Client: The target is the bacterial ribonuclease P protein component.

Target sequence: MRFSHTKAHRILKRNEFVELAKSGRKIQNEHFIAFFCPGQHSRSRLGITVTKKVGHAVKRNRIKRIVREFFRLNRHYLSANWDIIIIAKRHIAGIASEQAYRSLQNIFDRISEYDDHQ

Starting minibinder sequence: QDYENIKAFKKDPETGEITEVSFEEMLEVLYRLAFLYMGVLEGILSEEEFLRLVKEYLASMGFEDLAKKLGLGTIEEIEKAKKYLKEFDFDFGQ

A model of the two together, with the target as the first chain:
């Protein structure tokens, strides 16, 4: 994985951030919410937020690891570079990794549909 | 924990129907707040601009009552709102 310090700390212009916050580029399913926008870097980037309602730090870190691993293995299928923020909902607590991967696949497929029209 | 016990009502913008905001709806609001507050943490937005955008979002959904109860009514109340945001475990990039 390659990025510089300035690129790792993505600089969104105020207008771009405001438009993302207003644009409705939000998708969700039972387990996850994704907000996404075009990135200004050579590859897609990932931010992860997990509500403390999922459980203790160990459980939250497990979910973060699952999301990061899925992203690492699947980001190259996106035709555009996206900055993606994944929020794990409380219903993710207690599901098997396989179910979490299927749920992430659903999210990723829908982001890919935007790629096809970009 | 504090947001689990918030009781708030929403008003449908088209019909005027008043119903209770569900726990799931409140979580979605908090998720949107967390996203917007990242703009503040990254230096893109001021806290005043954060409040303006949040209030516009919540008003469009009929969630003015929830906004008041989360401390999003004025800049002076912002520390109350930020307390709810500390319930999120932010992790950006690699």
């Amino acid at each position: 994985m390659r990025f510089s310090h300035t690129k790792a700390h993505r600089i969104l212009k105020r207008n771009e951030f405001v438009e993302l916050a207003k644009s409705g580029r939000k998708i969700q399913n039972e387990h996850f919410i994704a907000f996404f926008c075009p990135g200004q870097h050579s590859r897609s980037r990932l931010g992860i937020t997990v509500t403390k309602k999922v459980g203790h730090a160990v459980k939250r870190n497990r979910i973060k690891r699952i999301v990061r691993e899925f992203f690492r293995l699947n980001r190259h299928y996106l035709s555009a570079n996206w900055d993606i923020i994944i929020i794990a909902k409380r219903h993710i607590a207690g599901i098997a990794s396989e179910q979490a991967y299927r749920s992430l696949q659903n999210i990723f497929d829908r982001i890919s549909e935007y790629d096809d029209h970009q | 924990q504090d947001y689990e016990n918030i009781k708030a009502f929403k008003k449908d913008p088209e019909t005027g129907e008043i119903t209770e905001v569900s726990f799931e709806e409140m979580l979605e609001v908090l998720y949107r707040l967390a996203f917007l507050y990242m703009g503040v943490l990254e230096g893109i937005l001021s806290e005043e601009e954060f409040l303006r955008l949040v209030k516009e979002y919540l008003a469009s959904m009929g969630f003015e009552d929830l906004a008041k109860k989360l401390g999003l009514g004025t800049i002076e109340e912002i520390e109350k709102a930020k307390k709810y945001l500390k319930e999120f475990d932010f992790d950006f990039g690699q």

Consultant: All structures and binding effects here are computed, not measured.

Client: In the first trial, is the binder mutation G93W favourable for binding?

Consultant: It is predicted to be neutral. The loop glycine makes a backbone hydrogen bond with target L46, whereas tryptophan rests against target L12, R45, L46, G47 and I85. Losing that bond, and binder E56's salt bridge to target K22, may offset the added packing. G93 stays.

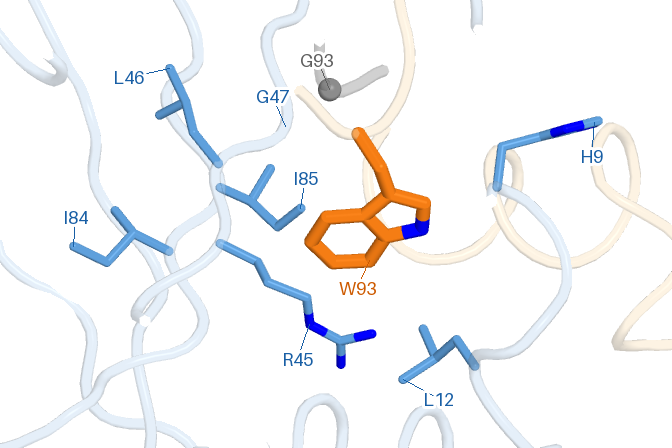
G93W near target L12, R45, L46 and I85, with the old side chain gray, the new one orange and target residues blue. Each close-up shows one of several predicted models, with close polar atoms joined by dashes; the text follows the consensus of the predictions, so the two can differ.

Client: Is the F23W variant predicted to be the better binder?

Consultant: No, comparable. In the first helix, phenylalanine leans on target R90, while tryptophan finds no lasting partner. A few contacts elsewhere also go, apparently at little cost. The starting design remains the current lead.

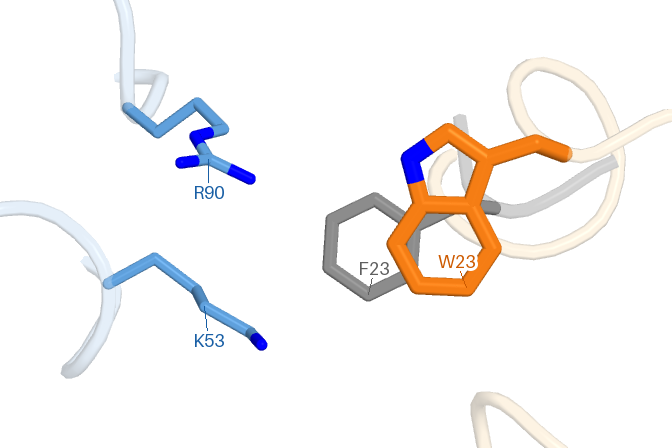
F23W with target K53 and R90.

Client: Does G39M make this a weaker binder?

Consultant: Yes, it is predicted weaker, so G39 stays. This first-helix glycine only grazes target F17. There may be no room for methionine, but the variant cannot be placed reliably, so its contacts offer no explanation.

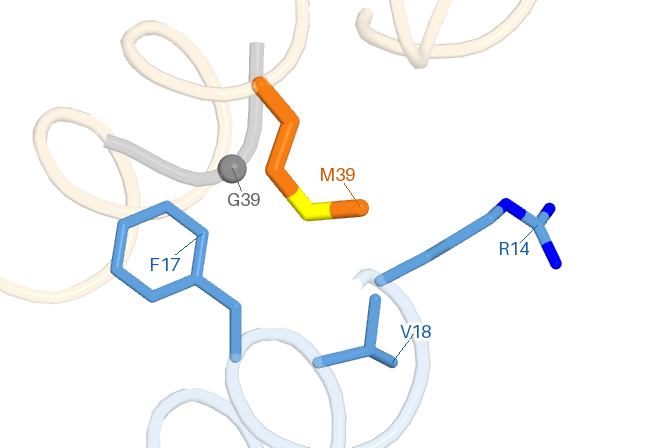
G39M with target R14, F17 and V18.

Client: With F23T, F92H and Q94V together, would the binder hold on more firmly?

Consultant: No, about as firmly, by prediction. Position 23 gives up target R90, position 92 loses its faint touch on target L46 and G47, and position 94 has no stable contact either way. These side chains seem peripheral, and none of the mutations is kept.

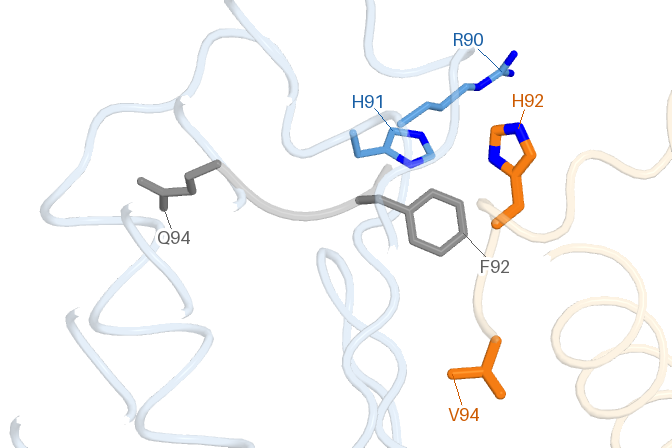
Q94V and F92H near target R90 and H91, with the old binder laid onto the new pose.

Client: Is D91Y a favourable change?

Consultant: Yes, it is predicted to be highly favourable, and it gives us a new current lead. The loop aspartate has a backbone hydrogen bond with target I48, packing against K64 and a salt bridge to R68. Tyrosine has no steady contact, so its own interactions don't explain the gain. The binder shifts, however: its R32 bonds to the backbone of target G24, and its E42 and I44 meet target H9, while its Y3 and E4 leave target K53. The benefit may come from this new seating.

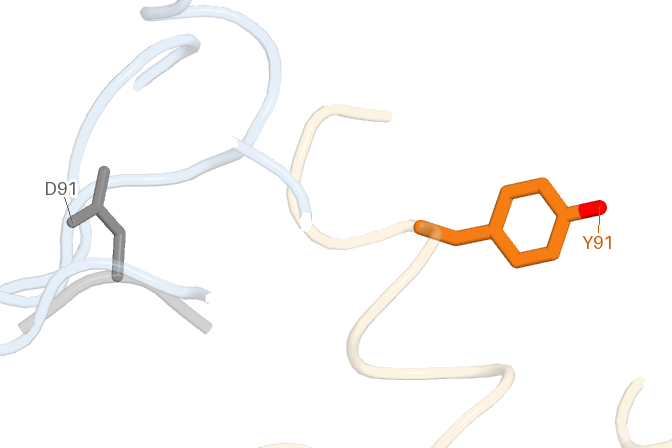
D91Y, with the old binder laid onto the new pose and no target residue near enough to draw.

Client: Is the Y31T variant predicted to bind better?

Consultant: No, far worse. This first-helix tyrosine lies against target K26, Q28 and I33 and hydrogen bonds to Q28. Threonine instead touches target F35 and I87 in a shifted pose, and binder E42 loses target H9. It is probably too short to cover the same stretch of the target's strands. Y31 stays.

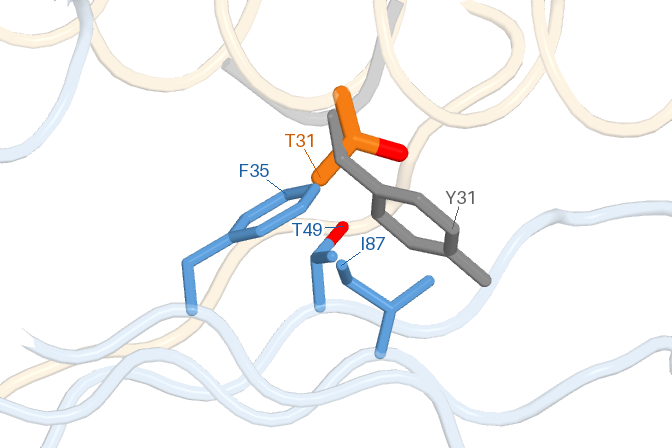
Y31T near target F35, T49 and I87, with the old binder overlaid on the new pose.

Client: Does the binder's F35L mutation weaken binding?

Consultant: Yes, modelled binding is weaker. The first-helix ring fills a hydrophobic patch of target F17, L20, A21, F35, I85 and I87, spanning helix and strands. Leucine retains only A21, F35 and I85, and the binder shifts, its E42 and I44 losing target H9. The patch seems to need the broader phenylalanine, which is kept.

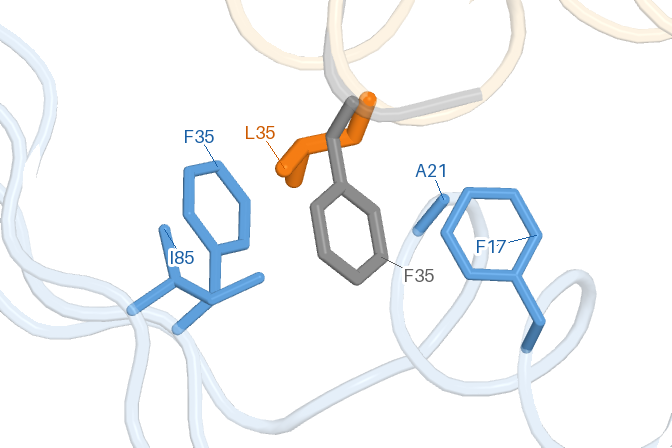
Binder F35L near target F17, A21, F35 and I85, with the old binder overlaid on the new pose.

Client: With L53V, would the binder hold on more firmly?

Consultant: Yes, it is expected to. In the second helix, leucine touches target V18, while valine touches both V18 and K22. Binder E28 also gains packing against target K26, and binder L36 against target F17, though binder L45 leaves target R14. The smaller side chain may let the helices settle together. L53V joins D91Y in the current lead.

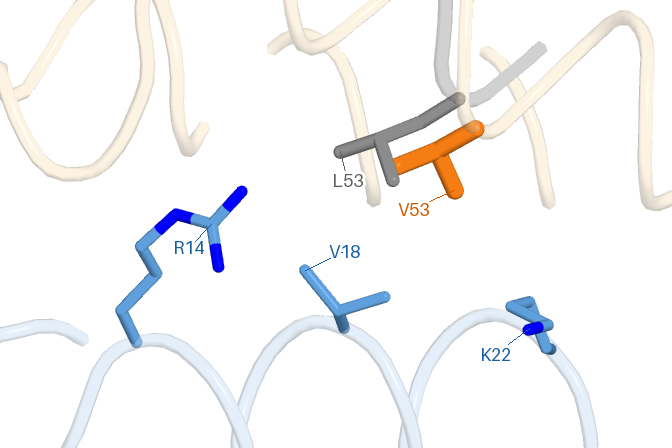
L53V with target R14, V18 and K22.

Client: Could you say whether Y91E is favourable?

Consultant: It is predicted to be very unfavourable. In the current lead, tyrosine rests on target T51 and K52. Glutamate restores the salt bridge to target R68, but the pose moves and binder F90 loses target I33 and I87. Both acidic residues tried here pair with R68 and fare much worse than tyrosine, suggesting that this pairing encourages a poorer arrangement. Y91 stays.

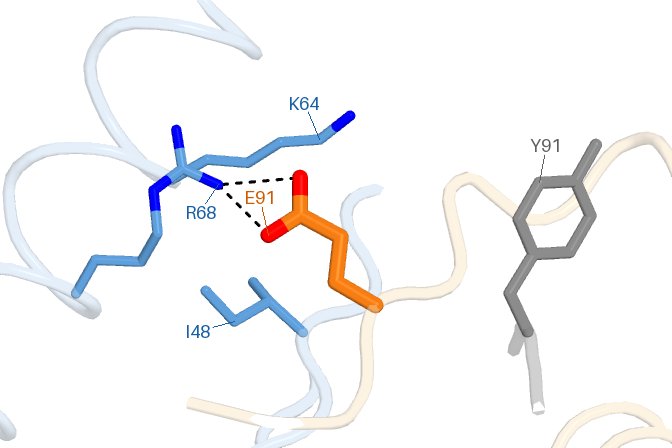
Y91E near target I48, K64 and R68, with the old binder laid onto the new pose.

Client: Is the R32W variant predicted to be the better binder?

Consultant: No, far worse. The first-helix arginine hydrogen bonds to the target backbone at A21 and G24 and lies against target F35. Tryptophan keeps the A21 bond and touches target K22, but loses G24 and F35 in a different pose. Its rigid ring probably cannot bridge backbone oxygens as arginine does, so R32 stays.

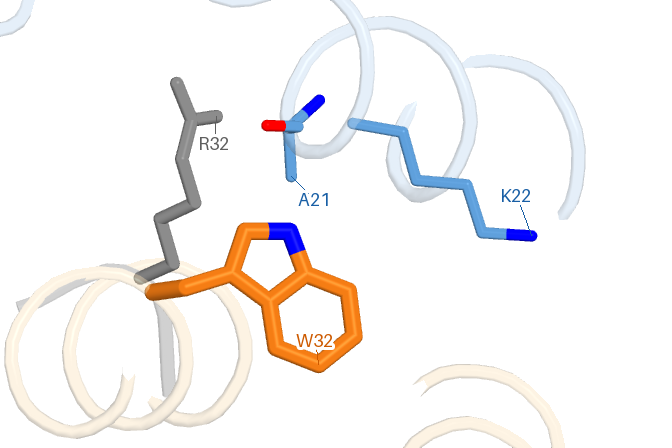
R32W near target A21 and K22, with the old binder laid onto the new pose.

Client: Does E42K make this a weaker binder?

Consultant: Yes, much weaker in the prediction. Glutamate, on the first helix, packs against and hydrogen bonds to target H9. Lysine only brushes target F17, H41, R45 and D83, with the binder docked differently. Reversing the charge likely removes an anchor on this basic target. E42 stays.

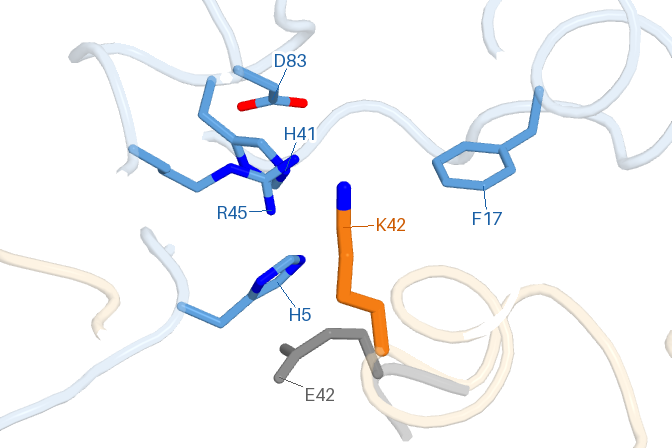
E42K near target F17, H41, R45 and D83, with the old binder overlaid on the new pose.

Client: Would Y31N, R32K and I44V together give a firmer hold?

Consultant: No, the computed hold is far looser, in a different pose. Asparagine trades target K26, Q28 and I33 for a hydrogen bond to T49 and contact with I87. Lysine keeps the bond to target A21 but not G24. Valine, in a loop, retains target R14 and F17 but swaps H9 for K13. No single mutation can be blamed, and none is kept.

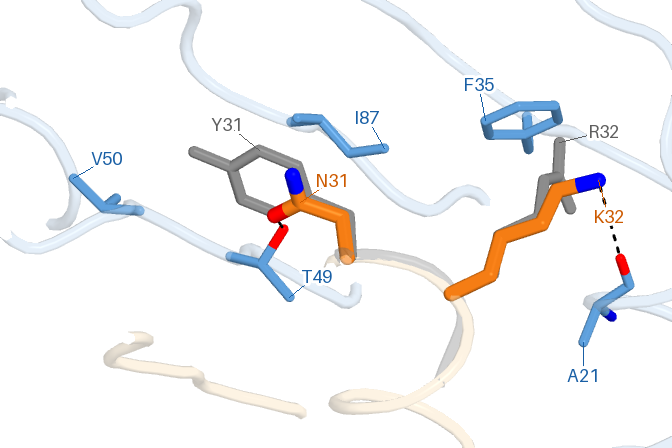
R32K and Y31N near target A21, F35, T49 and I87, with the old binder overlaid on the new pose.

Client: Is Y31I a favourable change?

Consultant: It is predicted to be neither favourable nor harmful. Isoleucine keeps target K26 and adds target F35, but gives up I33 and the hydrogen bond to Q28. Being larger and more hydrophobic than threonine, it may compensate better through packing. The current lead keeps Y31.

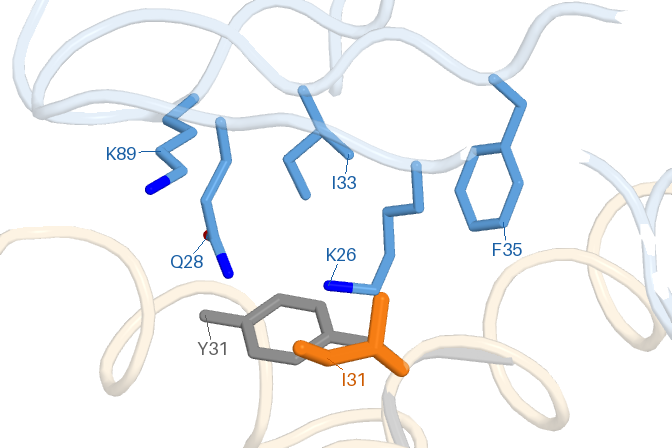
Y31I with target K26, Q28, I33 and F35.

Client: Is the variant with S60E, K82I and D89G predicted to bind better?

Consultant: Yes, far better, and it becomes the current lead. Where serine has no lasting contact, E60 forms a salt bridge from the second helix to target K22. Position 82 has no steady partner before or after. Position 89 exchanges a salt bridge with target K53 for a backbone hydrogen bond with target R90, and the backbone of binder F88 bonds to target K89. Charge pairing and glycine's flexibility may both help, but their contributions cannot be separated.

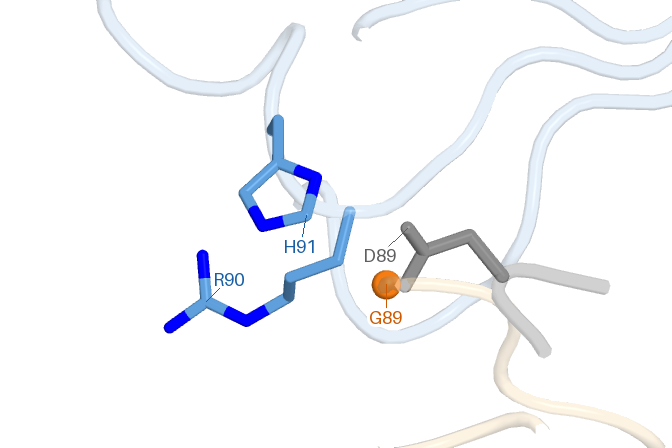
D89G near target R90 and H91, with the old binder laid onto the new pose.

Client: Does Y31I weaken this current lead?

Consultant: Yes, predicted binding is much weaker, so Y31 stays. Isoleucine again loses target Q28 and I33, but now touches only K26, without gaining target F35. Binder F88's bond to target K89 and binder V53's contact with target K22 also go. Tolerance of this mutation apparently depends on the rest of the binder.

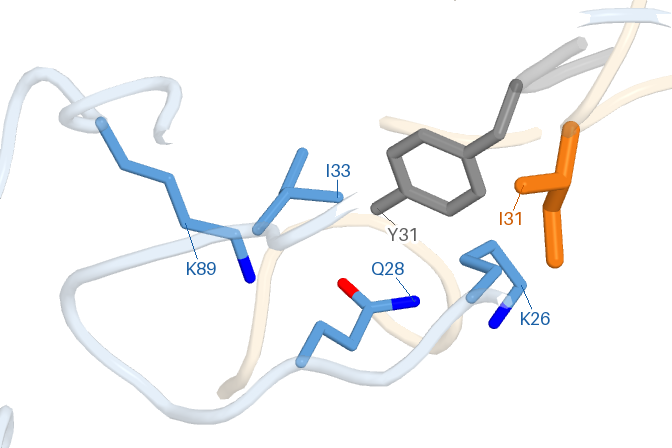
Y31I with target K26, Q28, I33 and K89.

Client: With L41I, I44Q and Y91Q, would the binder hold on more firmly?

Consultant: No, far less firmly, by prediction, and none is kept. L41 has no stable target contact, but I44 rests on target H9, R14 and F17, and Y91 now lies against target K53 and R90. Polar glutamines may replace that packing poorly, though without a trustworthy pose the cause stays uncertain.

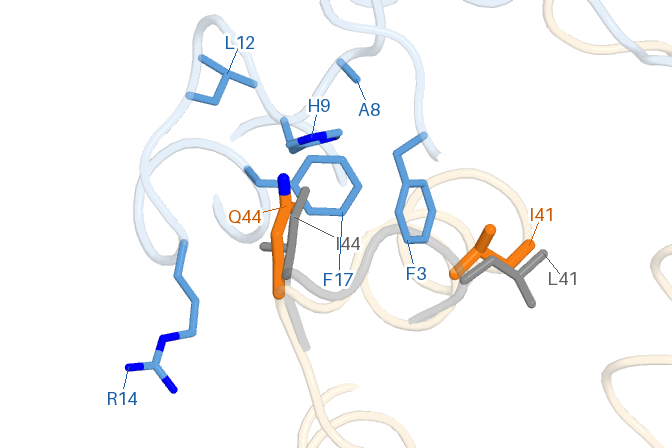
I44Q and L41I near target H9, R14 and F17, with the variant laid onto the earlier design's pose.

Client: Which design ranks best overall?

Consultant: The one carrying L53V, S60E, K82I, D89G and D91Y. It is predicted to bind far better than the start, with a confidently modelled interface.

Its sequence is: QDYENIKAFKKDPETGEITEVSFEEMLEVLYRLAFLYMGVLEGILSEEEFLRVVKEYLAEMGFEDLAKKLGLGTIEEIEKAIKYLKEFGFYFGQ

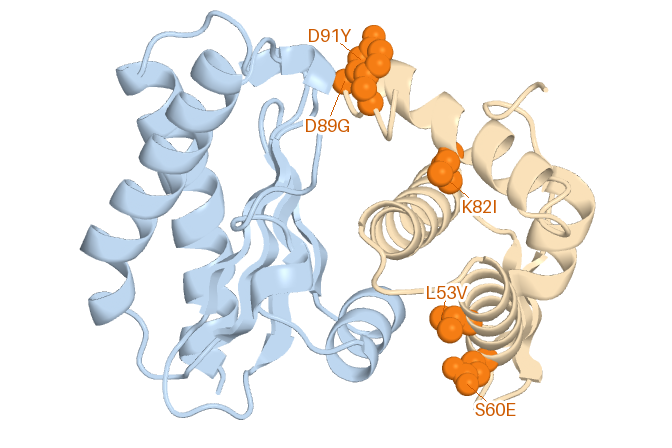
The final complex, with the target pale blue, the binder pale orange and side chains that differ from the start as orange spheres.

Client: What does this target want from a binder?

Consultant: The predictions favour a first helix with phenylalanine at 35 filling the hydrophobic patch, tyrosine at 31 reaching target Q28, arginine at 32 bonding to the backbone of target A21 and G24, and glutamate at 42 meeting target H9. Hydrophobic I44 and compact V53 on the binder extend the packing. In the best design, acidic binder residues 28, 49 and 60 pair with target K26, R14 and K22, respectively, though none is tested alone. The binder's tail puts G89 and aromatic Y91 beside target R90, and F90 against target I33 and I87.

The predictions argue against shrinking binder position 31 or 35, or placing tryptophan at 32, methionine at 39, lysine at 42 or an acid at 91, even though that acid offers a salt bridge.